Side-chain changes in a nanobody designed against gluconokinase

The target was gluconokinase: MTRPVEHLVLMGVAGCGKTTAADNLHRALGWPIAEADDFHPAANIAKMSRGVPLTDEDRWPWLTSLRDWMSARAADGIRTIVTCSALKRSYRDLLSEAEGRVFFIHLLADPDELRERMAHREGHFMPPALLPSQFAALEPLDDDEDGVTVVSRPTPEETLDAILAALERA

The starting nanobody, numbered sequentially and not by an antibody scheme, was: EVQLVESGGRLVRTGGSLRLSCAASGSVSRIADMGWFRQAPGKEREVVALIQRIVDTTWHADFVKGRFTISRDNAKNTVYLQMNSLKPEDTAVYYCAARLYRGDFDYWGQGTQVTVSS

Backbone model:
């Protein structure tokens, strides 16, 4: 018997559809959403605005704030949807320290489709030129992690259905 | 849409003080960060100070640390930059900027000139 998922974490590289999937899941489930990028302290925002990559030391306060938010929701009996790139196992391990069962959905999209989608966007927080570094940093879900990879489908509704099916089997 | 209006830039003597204000209007509830950037003649624009709304943190560039303080008045949707111990090197156009959730610094004020005389 597995306990219910309390935190559904949508992970993956930029442009893979995390935000759209989270919005659709919120409409279907009623769970509140946390967007991880909204939890960066001002120091991280400053560094990123200068085009300087964040280090792991920069990421720990950020991810800790997100974990603590998740724990506070679980303490109130509230299940959550979280969008976070969570590219490294160590980042996922930190998030898994949250109170409540944390389940990862790795949204996987074709790299060539991602490049094409992002080429039509201007002045974004994560420009398409940084996609190769995200793929290089990506550590896919290990077999012992609580999560599953879901391939992005042609429509957001199909992707939602795939995520809901994965959540039901979790 | 967000609109930003700066005020308060003027000529001051070395060692003087000045307070800049930036009033935000429009879709202000969507603002994640606000802050101040500056651009001196012939130099690239650089970030001076930022204030993050959700985690309620501030950041100041090393070249102004201890002299400048960013603050906010949420009731007025206004961000301030208190500038003390001004140096001629602080002479620049100061821009207010805002970043929306899930976005970039896409919203900028017109700029306000600060000139520090010897």
């Amino acid at each position: 018997m597995t306990r219910p998922v309390e935190h559904l974490v949508l992970m993956g590289v930029a442009g893979c559809g995390k935000t759209t999937a989270a919005d659709n899941l919120h409409r279907a489930l009623g769970w509140p959403i946390a967007e991880a990028d909204d939890f960066h302290p001002a120091a991280n925002i400053a560094k990123m605005s200068r085009g300087v990559p964040l280090t792991d030391e920069d990421r720990w306060p950020w991810l800790t704030s997100l974990r603590d938010w998740m724990s506070a929701r679980a303490a109130d009996g509230i299940r959550t949807i979280v969008t976070c790139s969570a590219l490294k196992r160590s980042y996922r391990d930190l998030l898994s320290e949250a109170e409540g069962r944390v389940f990862f959905i790795h949204l996987l999209a074709d790299p060539d489709e991602l490049r094409e989608r992002m080429a039509h966007r201007e002045g974004h927080f994560m420009p398409p030129a940084l996609l190769p570094s995200q793929f290089a940093a990506l550590e896919p879900l290990d077999d012992d992690e609580d999560g599953v990879t879901v391939v992005s489908r042609p429509t957001p509704e199909e992707t939602l259905d795939a995520i809901l099916a994965a959540l039901e089997r979790a | 849409e967000v609109q930003l209006v700066e005020s308060g830039g003027r000529l001051v003597r070395t060692g003087g003080s000045l307070r800049l204000s930036c009033a935000a209007s429009g879709s202000v509830s969507r603002i994640a960060d606000m802050g101040w950037f500056r651009q001196a003649p012939g130099k690239e624009r650089e970030v001076v100070a930022l204030i993050q709304r959700i985690v309620d943190t501030t950041w100041h560039a090393d070249f102004v640390k201890g002299r400048f303080t960013i603050s906010r008045d949420n009731a007025k949707n206004t961000v301030y930059l208190q500038m003390n111990s001004l140096k001629p090197e602080d002479t620049a156009v100061y821009y207010c900027a805002a970043r929306l959730y899930r976005g970039d610094f896409d919203y900028w004020g017109q700029g306000t000139q600060v000139t520090v005389s010897s």

All structures and effects on binding described here were computed, and none was measured.

The first variant, D33E+T58R+W59F, gave a predicted loss against the starting design, which served as the template. In that template, binder D33 lay against target I45, binder T58 only grazed target A42, and binder W59 covered target A42, A43 and A46. The variant could not be placed reliably on the target. A smaller ring may have covered the alanines less well, but the three effects could not be separated, and none of the changes was kept.

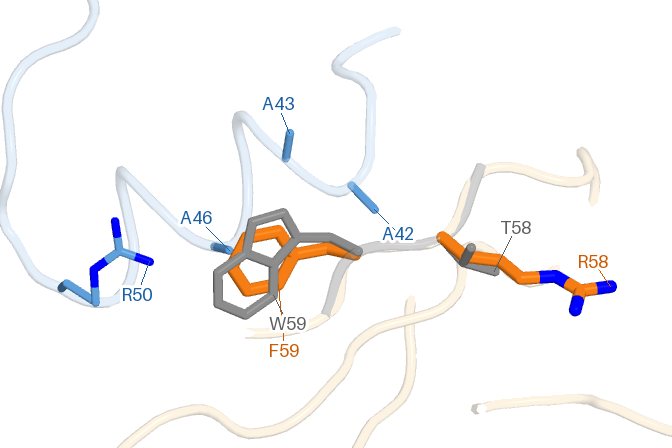
W59F and T58R overlaid on the template pose near target A42, A43, A46 and R50, with old side chains gray, new ones orange and target residues blue. Here and below, any dashes link polar atoms that lie close in one sampled model; only those that persist from model to model count as bonds in the text.

R102T, in CDR3, was predicted to destabilize the complex. The arginine had formed a salt bridge with target D23 and rested against target T19 and E35, whereas the threonine variant had no dependable binding mode. A short, neutral side chain probably lacked both the reach and the charge for this acidic patch, and arginine was retained.

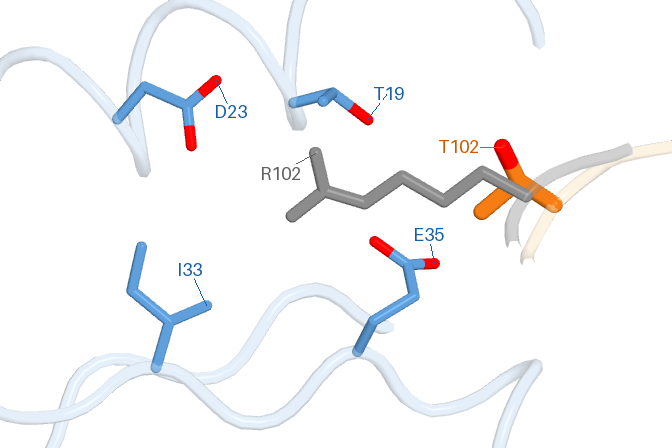
R102T overlaid on the template pose beside target T19, D23, I33 and E35.

The CDR2 change Q52Y underperformed in silico and was dropped. Glutamine had hydrogen-bonded to the backbone of target D38 and touched target A42. The variant's placement was uncertain, but a rigid, bulky ring plausibly fitted poorly where an amide had approached the main chain.

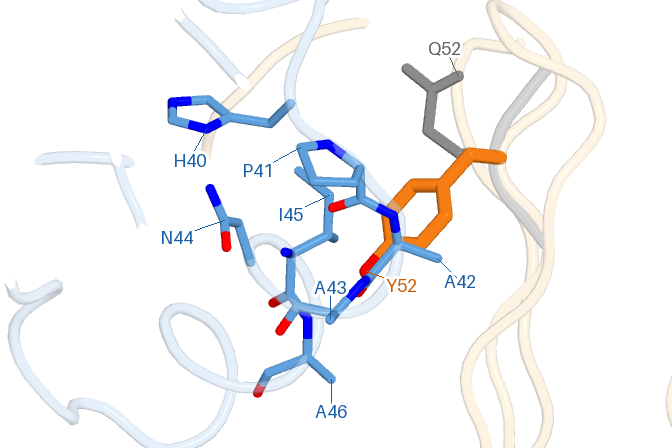
Q52Y superimposed on the template pose along target residues H40 to A46.

D33I, in CDR1, produced a predicted gain and was taken into the template. Both the aspartate and the isoleucine lay against target I45, so the partner stayed the same while the chemistry differed. Isoleucine likely offered a better hydrophobic match and avoided the cost of stripping water from a carboxylate.

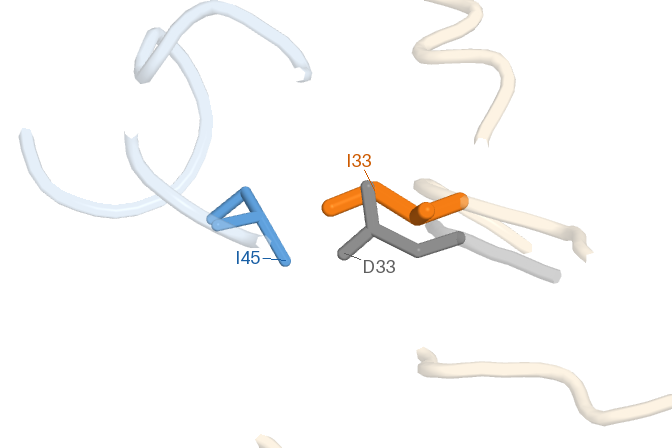
D33I beside target I45.

On this template, V55F was predicted to be severely damaging and was rejected. The valine had sat against target P41, and with phenylalanine no convincing complex emerged. The site may have had too little room for an aromatic ring.

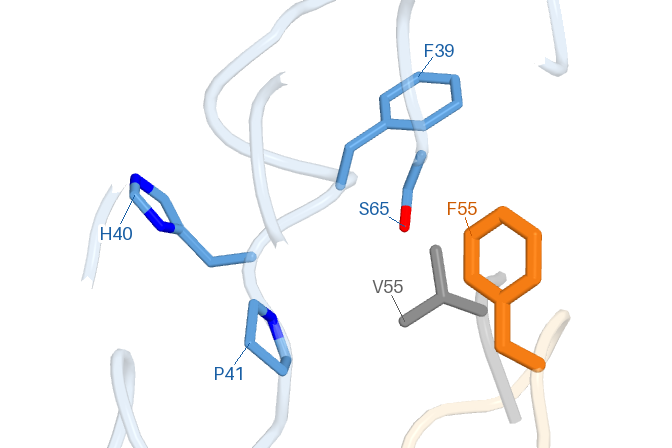
V55F with target F39, H40, P41 and S65.

The variant I33T+I54Y+W59L gave a large predicted loss and was discarded. In the template, binder I33 met target I45, binder I54 met target D38 and F39, and binder W59 covered the three target alanines. All these largely nonpolar contacts were altered together, and without a trustworthy model of the variant, the share of each change was unclear.

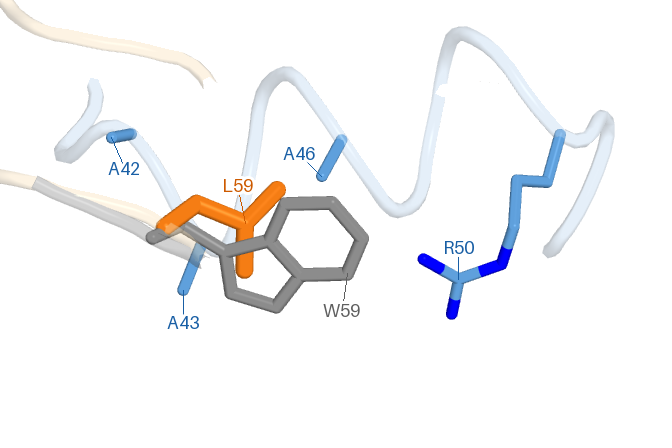
W59L from the combined variant, overlaid on the template pose near target A42, A43, A46 and R50.

R102T, now made in the presence of D33I, was predicted to bind far more weakly than the template. Here binder R102 had paired with target D23, touched target E35 and hydrogen-bonded through its own backbone to target D38. Threonine again left the binding mode unresolved, supporting the inference that a long, positive side chain mattered, and the arginine stayed.

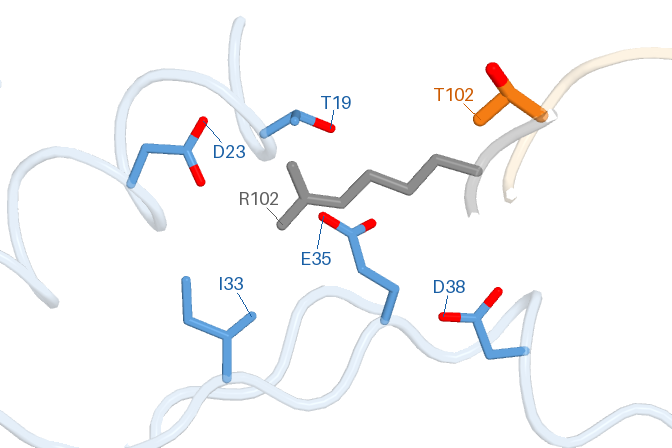
R102T among target T19, D23, I33, E35 and D38.

W59L alone strongly underperformed in silico and was not adopted. The tryptophan had spanned target A42, A43 and A46, while the leucine variant found no reliable position. Alanines leave a shallow, nonpolar face on a helix, which a broad indole ring probably covered much better than leucine could. This change was thus sufficient for a large predicted loss, although that did not show the accompanying changes in I33T+I54Y+W59L to be harmless.

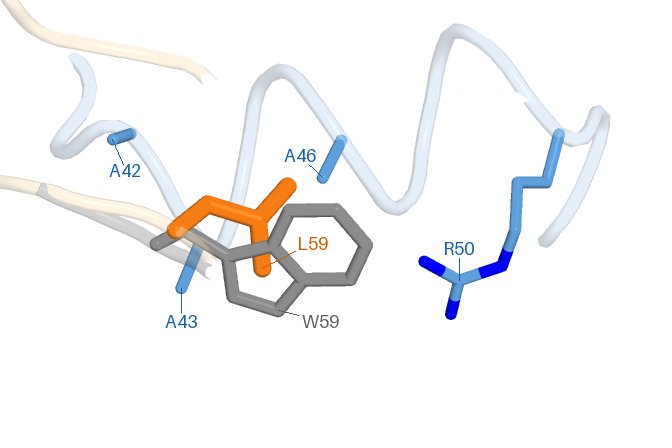
W59L alone, superimposed on the template pose near target A42, A43, A46 and R50.

V55T+Y101F+R102E was predicted to destabilize the complex greatly, leaving the template unchanged. Binder V55 had touched target P41, binder Y101 had leaned on target D38, and binder R102 had paired with target D23. No new contacts could be assigned with confidence. Repulsion between the new glutamate and target D23 and E35 was a plausible cause, but it was not tested separately.

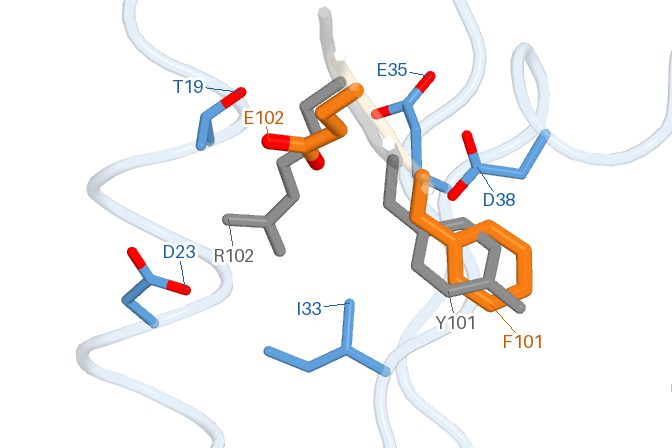
R102E and Y101F near target T19, D23, E35 and D38.

With R102Y came a large predicted loss, and the change was set aside. No credible arrangement replaced the one in which arginine had engaged target D23 and E35. Since tyrosine is large but uncharged, bulk alone appeared unable to substitute for the salt bridge.

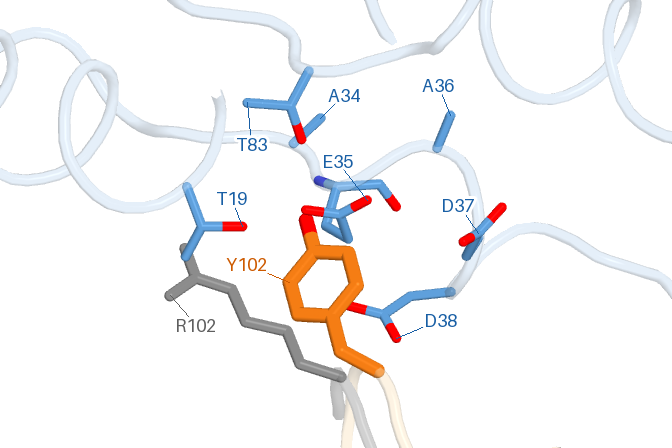
R102Y overlaid on the template pose near target T19, E35, D37 and D38.

T57I was predicted to be highly damaging and was not carried forward. The threonine had rested on target P41 and hydrogen-bonded to the backbone of target A42. Isoleucine is similarly branched but bulkier and lacks a hydroxyl, so loss of that bond or crowding may have been responsible, although the variant's geometry remained uncertain.

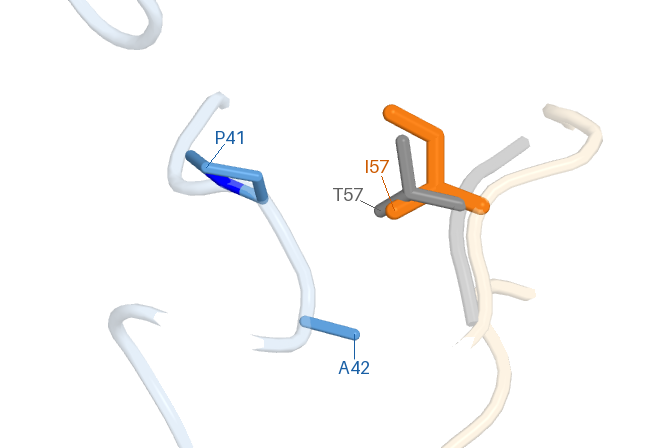
T57I superimposed on the template pose beside target P41 and A42.

The combination I54Y+R99K+Y101L underperformed by a wide margin in silico and was rejected. Binder I54 had contacted target D38 and F39, binder Y101 had touched target D38, and binder R99 had merely brushed target I45. The variant yielded no well-defined complex. I54Y had now appeared in two variants with large predicted losses, but never alone, so it could not be singled out.

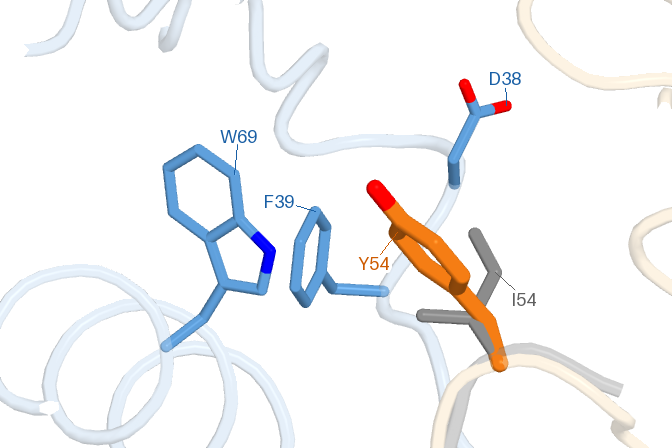
I54Y with target D38, F39 and W69.

A32V, in CDR1, was predicted to stabilize the complex and joined D33I in the template. Alanine had made no consistent contact, whereas valine reached target D38. Elsewhere, binder R102 acquired a salt bridge with target E35. The added methyl groups may have filled a small gap and helped to settle CDR3 against the acidic patch.

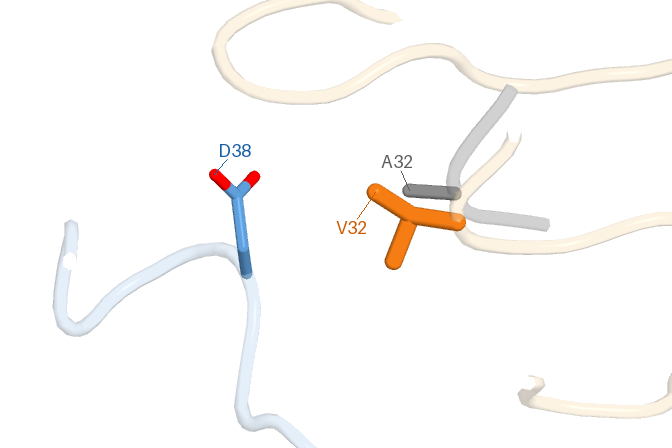
A32V beside target D38.

Q52N+Y101R+D104W was predicted to bind more tightly and became the template. Binder N52 preserved the hydrogen bonds that glutamine had made to the backbone of target D38 and H40, while giving up contact with target P41 and A42. Binder R101 formed a salt bridge with target D38, which tyrosine had only rested against. Binder D104 had lacked a steady partner, but tryptophan there lay across target I45, M48 and S49. The added charge pairing and nonpolar burial presumably outweighed the lost contacts, which included the backbone hydrogen bond from binder R102 to target D38, though no single change could be credited.

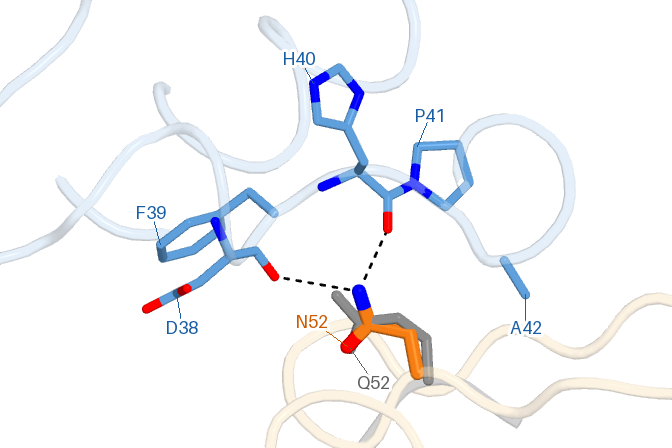
Q52N alongside target D38, F39, H40, P41 and A42.

V55L resulted in a predicted loss, and valine was retained. In this template the valine touched target F39. Leucine did too, but the neighboring binder I54 lost its own contact with that ring, suggesting that the longer side chain displaced its neighbor.

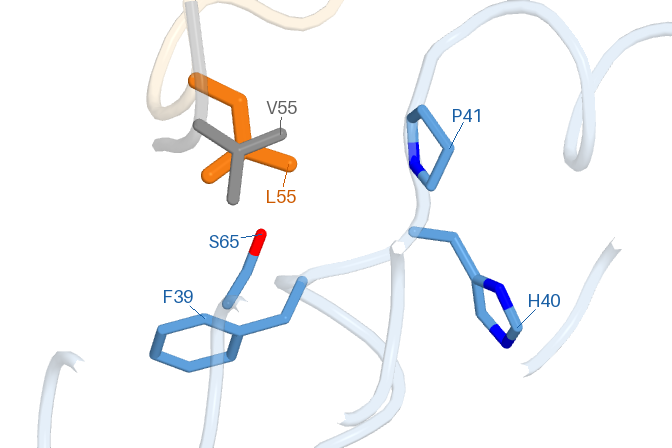
V55L with target F39, H40, P41 and S65.

The best design overall carried A32V+D33I+Q52N+Y101R+D104W, had a confidently modelled interface and far outperformed the starting nanobody in silico. Its sequence was: EVQLVESGGRLVRTGGSLRLSCAASGSVSRIVIMGWFRQAPGKEREVVALINRIVDTTWHADFVKGRFTISRDNAKNTVYLQMNSLKPEDTAVYYCAARLRRGWFDYWGQGTQVTVSS

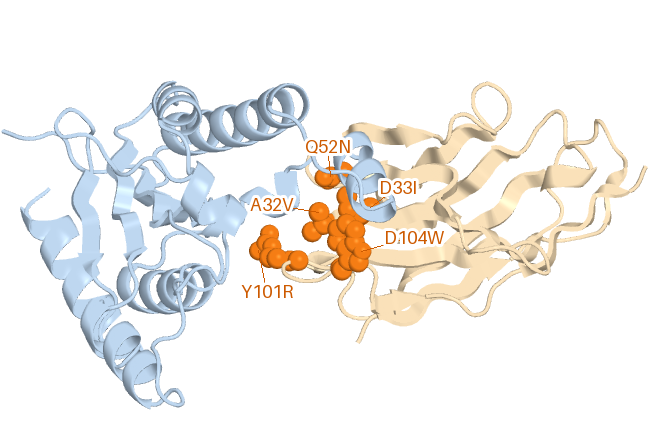
The whole final complex, with the target pale blue, the binder pale orange and side chains that differ from the start as orange spheres.

Taken together, the predictions favored a binder that covered the helical target surface from A42 to R50 with nonpolar side chains. This meant tryptophan at binder position 59 over the alanines, and isoleucine in place of aspartate at position 33, joined around target I45 by binder L50, W104 and F105. Toward the acidic surface they favored arginine at binder position 102 for target D23 and E35, with valine at position 32 against target D38. Between these regions, compact polar residues, binder N52 and T57, bonded to the target backbone, while binder I54 and V55 lay against target F39. Support for binder N52, R101 and W104 applied only to the three as a group. The predictions argued against removing or reversing the charge at binder position 102, shrinking position 59 to leucine, replacing the threonine at 57 with isoleucine, placing tyrosine at 52, or enlarging the valine at 55.